A minibinder for a carboxyltransferase domain-containing protein

The surface covered by this binder combines a helix bearing both charged and aliphatic side chains with neighbouring strands and loops, where aromatic residues lie among polar ones. It belongs to a carboxyltransferase domain-containing protein from Actinomycetes, and the sequence shown may be a single domain. None of the binders described here has been made or assayed; their structures and binding are predictions.

Target sequence: MHTTAGCLVVAVQTRAELDAALDEAVDLLQPAAITEQVGISVTRLAPGRYEARLNSKVPPGVTLERWASELR

Starting binder, 88 residues: SPEEEERRRLRELLIEGAKDPSLREAVLIFAKAAEKSGSPKELEKKIGFRAHEIIYLHLAEEGGVSPDVSWEMLREAAIEAAEEIEAQ

This is the structural model for those sequences.
Amino acid sequence: MHTTAGCLVVAVQTRAELDAALDEAVDLLQPAAITEQVGISVTRLAPGRYEARLNSKVPPGVTLERWASELR
Amino acid sequence: SPEEEERRRLRELLIEGAKDPSLREAVLIFAKAAEKSGSPKELEKKIGFRAHEIIYLHLAEEGGVSPDVSWEMLREAAIEAAEEIEAQ
Repeated sequence: MHTTAGCLVVAVQTRAELDAALDEAVDLLQPAAITEQVGISVTRLAPGRYEARLNSKVPPGVTLERWASELR
Repeated sequence: SPEEEERRRLRELLIEGAKDPSLREAVLIFAKAAEKSGSPKELEKKIGFRAHEIIYLHLAEEGGVSPDVSWEMLREAAIEAAEEIEAQ
């Protein structure tokens, strides 16, 4: 897991670890999201690879999950 | 034919996995959207990635199924599996 500017990249190898891995990434970003008054987005980059990041287009207190094709 | 056997294999993996409630839900969501989609890109517009990823990870873990599996084969297998799951 690597962070840059409020961004975490998550790799998941098994179905059993999917929810926990994504929840952990979001939890790690929550303090910064609160400080910056922004939400968090989780983007599916590829099968089993995700990006959680601070996102000013997402309301504070909200986590938005989306496909990479939905980036605008 | 090898294609029919792979489709049956995918269907069986999904039916067996649907004994787990979270995978059952993912299969039903995926199949409903896939039935009305002609491409993976159309499917992405109809479902969130979570249901898709649950299916993908299950197939990779339990069946060694490649991410290169044919969309058409997976689509038909999921539709057939969902019909059988709902009939139970």

The binder's fourth helix supplies most of the interface. Its F49, H52 and E53 face the target's strands, R50 pairs with target D19 and E65, and I54, L57 and E61 gather around target R15. Binder D20, S22 and L23 also meet R15, while E44 and I47 meet target W67. Each variant is made from the baseline, the best design so far, and compared with it.

The mutation D20→L, in a binder loop, makes predicted binding far weaker. The aspartate forms a salt bridge with target R15, which leucine cannot do, and the variant has no reliable placement on the target. The charge pair probably helps to position the binder.

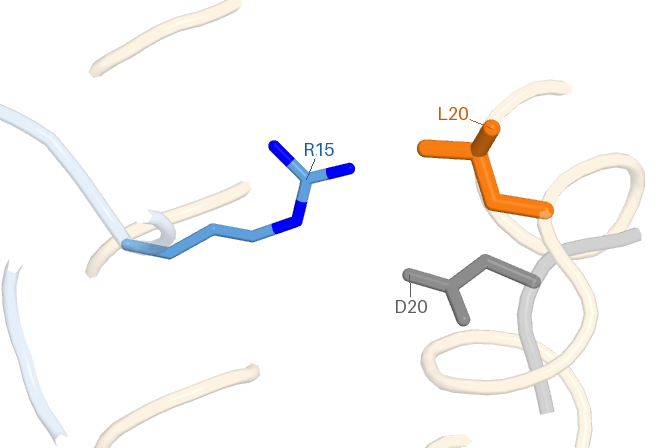
D20→L beside target R15, with the old side chain in gray, the new one in orange and the target in blue. These views use one predicted model apiece and draw its polar contacts as dashes; the text follows the consensus of the predictions, so the two can differ.

With F49→V, in the fourth helix, the binder ranks far lower. The phenyl ring lies against target L22, V42, R44, Y50, E65, R66 and W67. Valine is presumably too short to span this patch, and no convincing complex emerges.

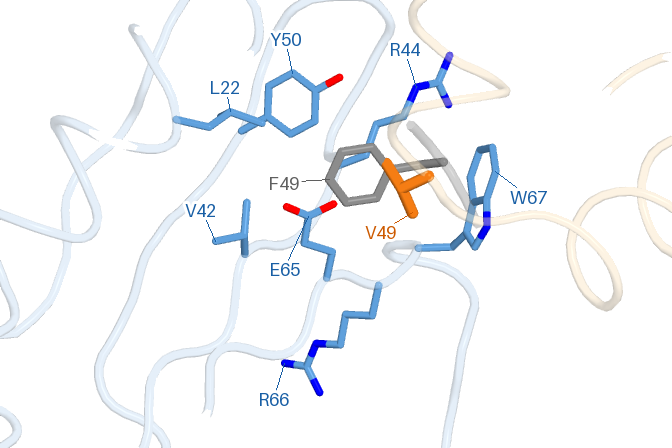
F49→V among target L22, V42, R44, Y50 and W67.

In the third helix, E44→R is predicted to bind worse. The glutamate rests against target W67, makes a backbone hydrogen bond to it, and also bonds to target S69. Arginine keeps only the packing. Hydrogen bonds from binder I47 to W67 and binder S22 to R15 also disappear, suggesting a disturbance beyond the mutated site.

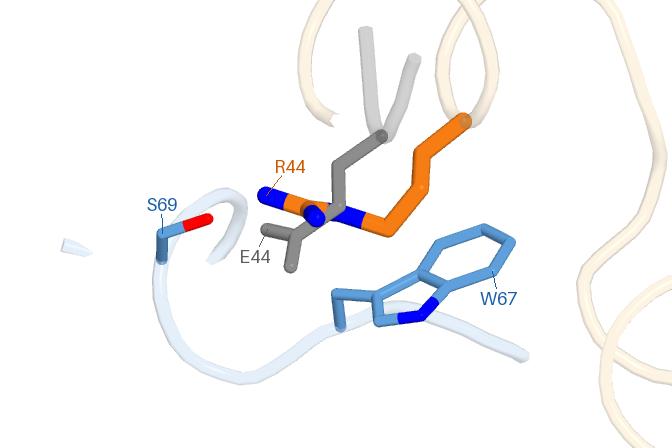
E44→R with target W67 and S69.

Removing the same side chain through E44→G weakens predicted binding. Glycine only grazes target W67, and the hydrogen bonds from binder positions 44 and 47 are gone. New contacts, including one between binder P40 and W67, apparently do not compensate.

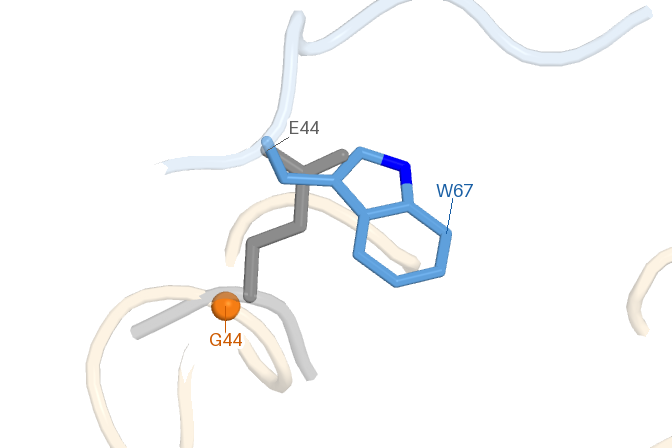
E44→G near target W67, with the old binder superimposed on the new pose.

A variant combining E44→F with L57→M, in the fourth helix, ranks lower. Phenylalanine touches target W67 without the glutamate's hydrogen bonds, and binder I47 and F49 lose their hold on that tryptophan. Methionine keeps leucine's contacts with target T14 and R15 but not L18. Either mutation could be responsible.

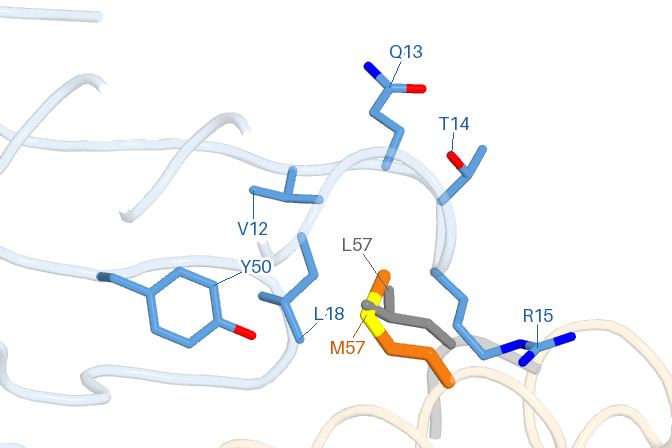
L57→M with target T14, R15 and L18.

For L57→W alone, predicted binding is weaker. The indole gives up target L18 and extends to V12, Q13 and G48. Meanwhile, binder E53 loses its hydrogen bond to the G48 backbone, and binder E44 its backbone bond to W67. The large ring may gain coverage at the expense of fit elsewhere.

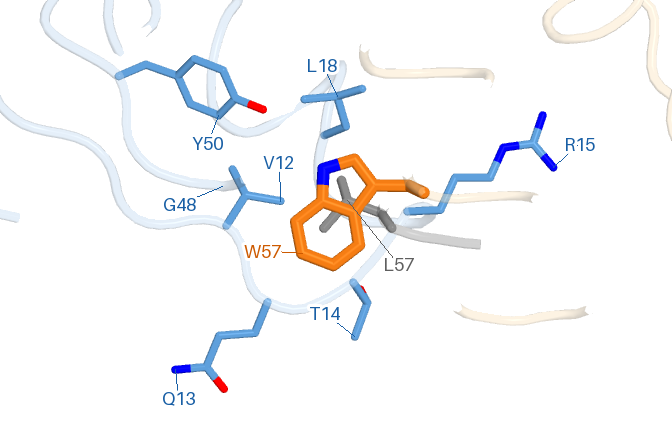
L57→W among target V12, Q13, T14, R15 and G48.

Shortening a fourth-helix side chain by E53→D makes predicted binding stronger. Aspartate preserves the salt bridge with target R44 and the hydrogen bond to Y50, and exchanges the bond to G48 for contact with P47. Binder L57 leaves target L18. A shorter, less flexible side chain may hold the same charge pair at lower entropic cost. This variant becomes the baseline.

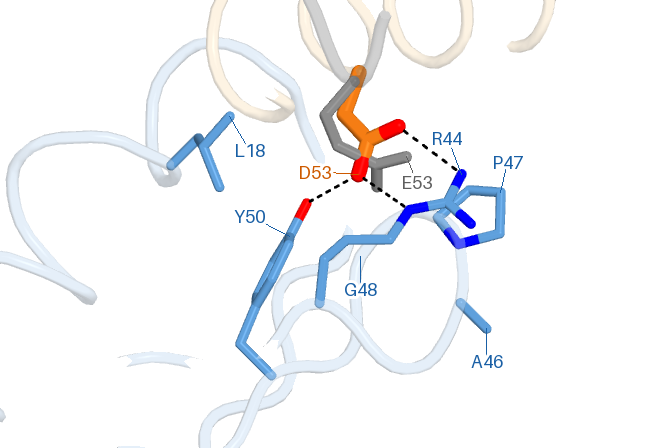
E53→D with target R44, P47, G48 and Y50.

The mutation E44→Q leaves predicted binding about the same. Glutamine, similar to glutamate in shape, retains the packing and backbone hydrogen bond with target W67, so a negative charge appears unnecessary here. The baseline keeps E44.

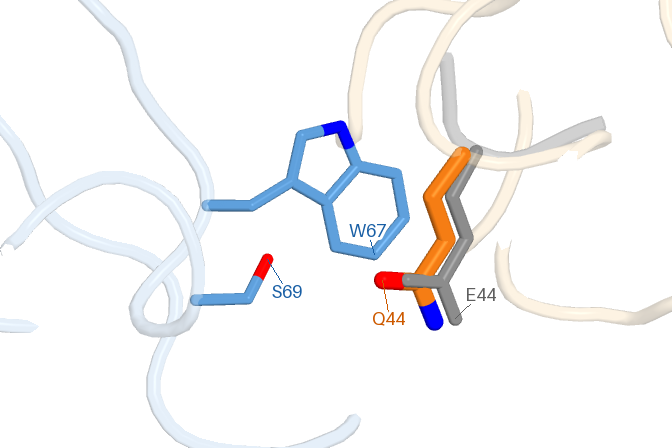
E44→Q with target W67 and S69.

Together, E44→H and L57→V are predicted to bind worse. Histidine maintains the interactions with target W67, and valine those with T14 and R15. Binder F49 loses touch with target L22, but otherwise the contacts offer little explanation.

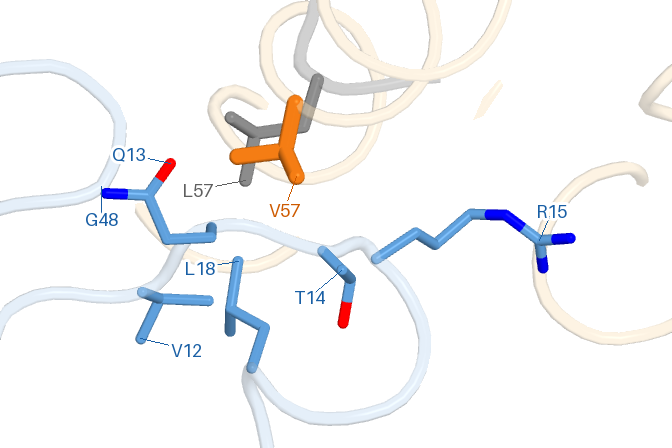
L57→V near target T14, R15 and L18.

The fourth-helix pair Y56→R and H58→Y ranks about level with the baseline and is not retained. Where Y56 has no consistent partner, arginine reaches target P47 but also approaches the like charge of target R44. At position 58, histidine's contact with target R15 dwindles to a glancing one. These effects may cancel, or each may be small.

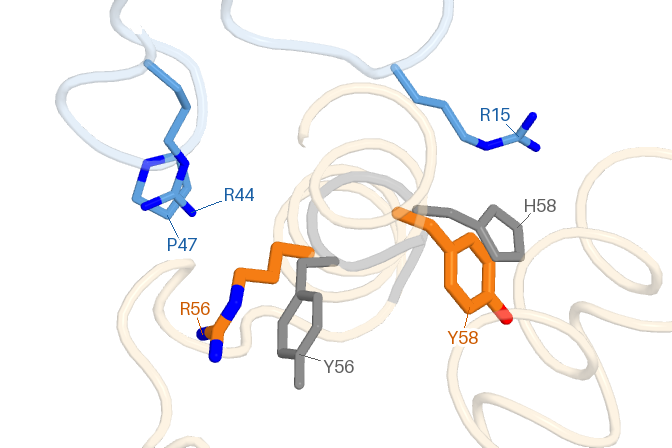
Y56→R and H58→Y with target R15, R44 and P47.

Predicted binding is far weaker after L57→D. Leucine lies against target T14 and R15, whereas the aspartate variant cannot be placed with confidence. Despite the nearby arginine, this site seems to need nonpolar surface, and a carboxylate is costly to withdraw from water.

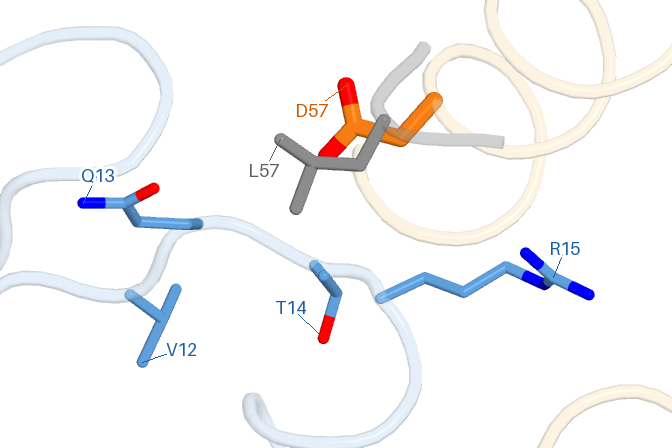
L57→D beside target V12, Q13, T14 and R15.

Pairing E44→L with H52→K, in the fourth helix, gives a variant that ranks far lower. Both original residues contact target W67, and without them the binding geometry is uncertain. Disrupted packing around the tryptophan is a plausible cause, though the two mutations cannot be judged separately.

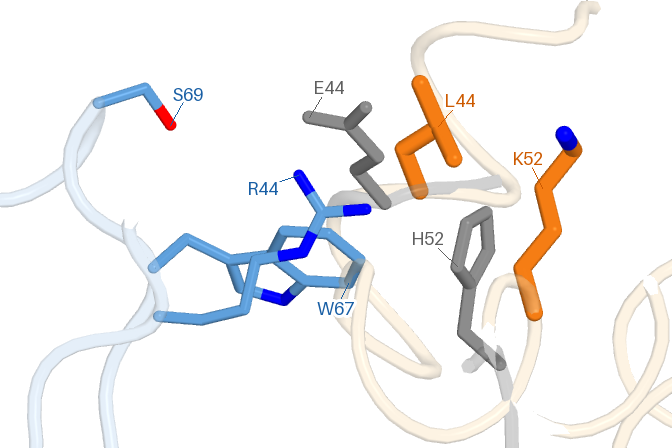
E44→L and H52→K near target R44, W67 and S69, with the variant superimposed on the earlier pose.

The loop variant I47→A is predicted to bind far worse. Its backbone hydrogen bond to target W67 is lost, as is the contact of binder D53 with target P47. Alanine has the same backbone groups, so the isoleucine side chain probably acts by holding the loop in a shape that allows the bond.

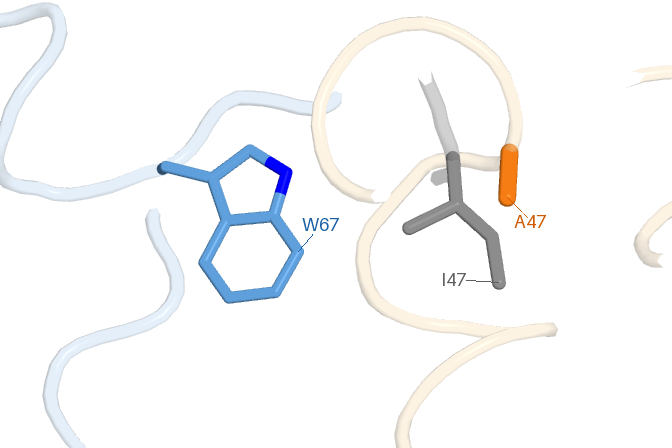
I47→A beside target W67.

With Y56→W and L57→F, the binder ranks higher. Phenylalanine keeps target T14 and R15 and adds V12, Q13 and G48, while position 56 still has no lasting contact. Binder F49 and D53 lose target L22 and P47, respectively. The broader coverage by F57 may explain the gain, but no variant isolates it, and tryptophan reaches the same residues in the starting design yet ranks lower. Both mutations enter the baseline.

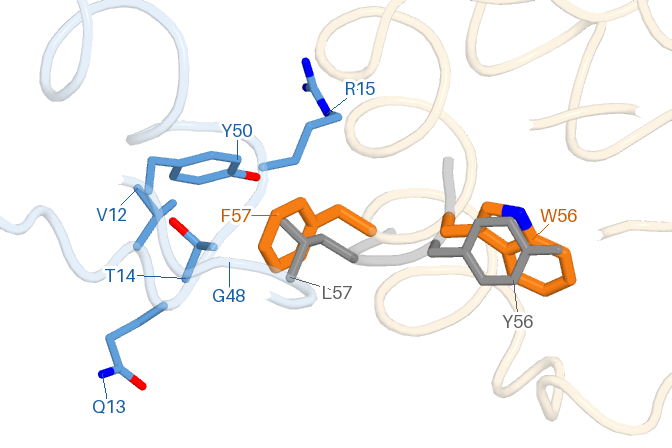
L57→F and Y56→W with target V12, Q13, T14, R15 and G48.

The combination of F49→S and D53→L weakens predicted binding. Serine abandons the ring's contacts across the target's strands. Leucine touches target E65 in place of the bonds to R44 and Y50. The binder shifts and its hydrogen bonds around W67 rearrange, suggesting that one or both original residues set its position.

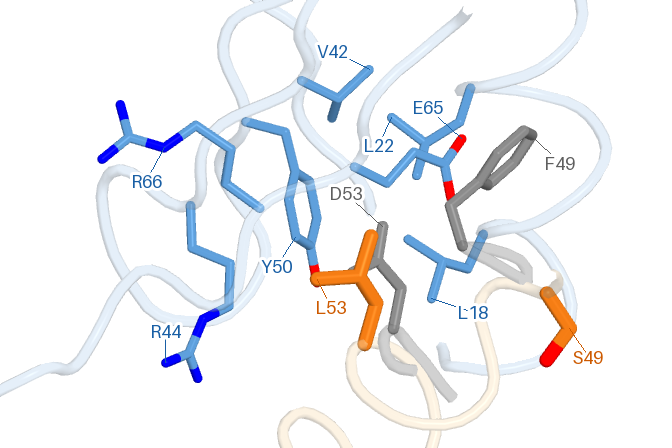
F49→S and D53→L near target V42, R44, Y50 and E65, with the old binder superimposed on the new pose.

Reversing a charge with E44→K yields a variant predicted to bind worse. Lysine keeps the packing and backbone bond with target W67 but brings a positive charge close to target R44. Repulsion is the likely cause, consistent with the tolerance for neutral glutamine.

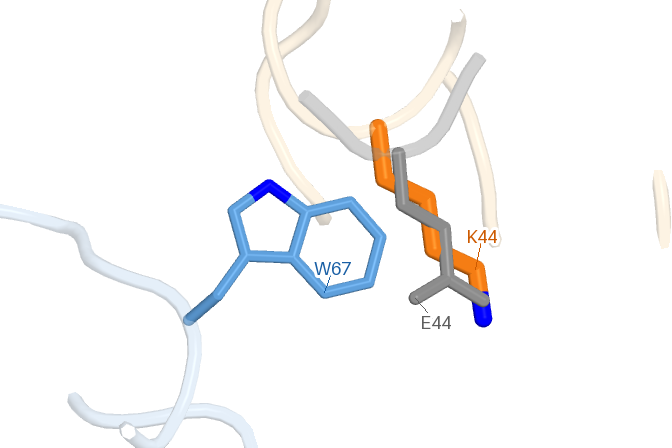
E44→K beside target W67.

In the fourth helix, I54→K makes predicted binding stronger. Like isoleucine, lysine lies against target R15 and L18, and its amino group adds a salt bridge with target D19. That charge pair appears to outweigh the lost contact between binder F57 and target G48. The mutation is carried forward.

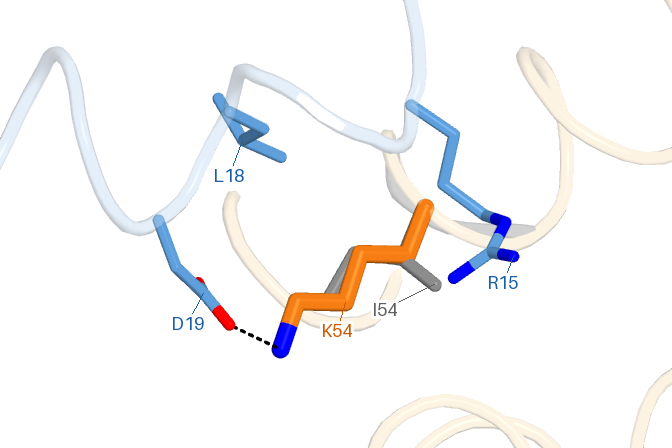
I54→K with target R15, L18 and D19.

The best design overall carries E53→D, I54→K, Y56→W and L57→F. It ranks far higher than the starting binder, and its interface is modelled with confidence.

Final sequence: SPEEEERRRLRELLIEGAKDPSLREAVLIFAKAAEKSGSPKELEKKIGFRAHDKIWFHLAEEGGVSPDVSWEMLREAAIEAAEEIEAQ

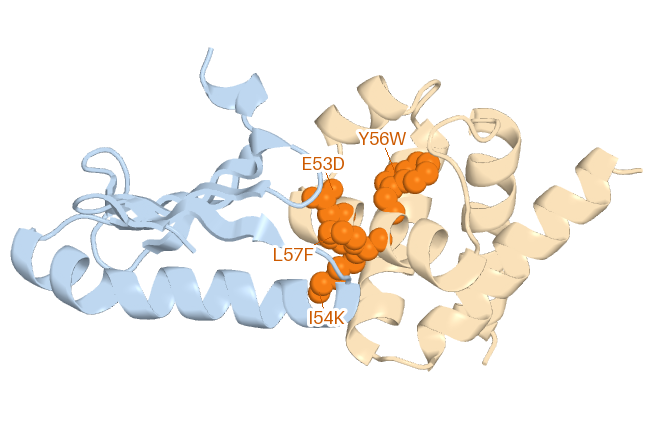
The final complex, with the target in pale blue, the binder in pale orange and the side chains that differ from the start as orange spheres.

Against the target's strands, the predictions favor a binder with phenylalanine at position 49 and a short acid at 53 to engage target R44 and Y50. Around target W67, they favor isoleucine at 47 and glutamate or glutamine at 44. Binder H52 is reasonably retained, although it is never varied alone.

Along the target's helix, the predictions favor complementary charges, with binder D20 facing R15, K54 facing D19, and the unvaried R50 bridging to D19, D23 and E65. Position 57 suits a hydrophobic side chain, with phenylalanine, accompanied by W56, ranking best. The changes to avoid in the binder are small residues at 47 and 49, glycine or a positive charge at 44, loss of the acid at 20, and aspartate or probably tryptophan at 57.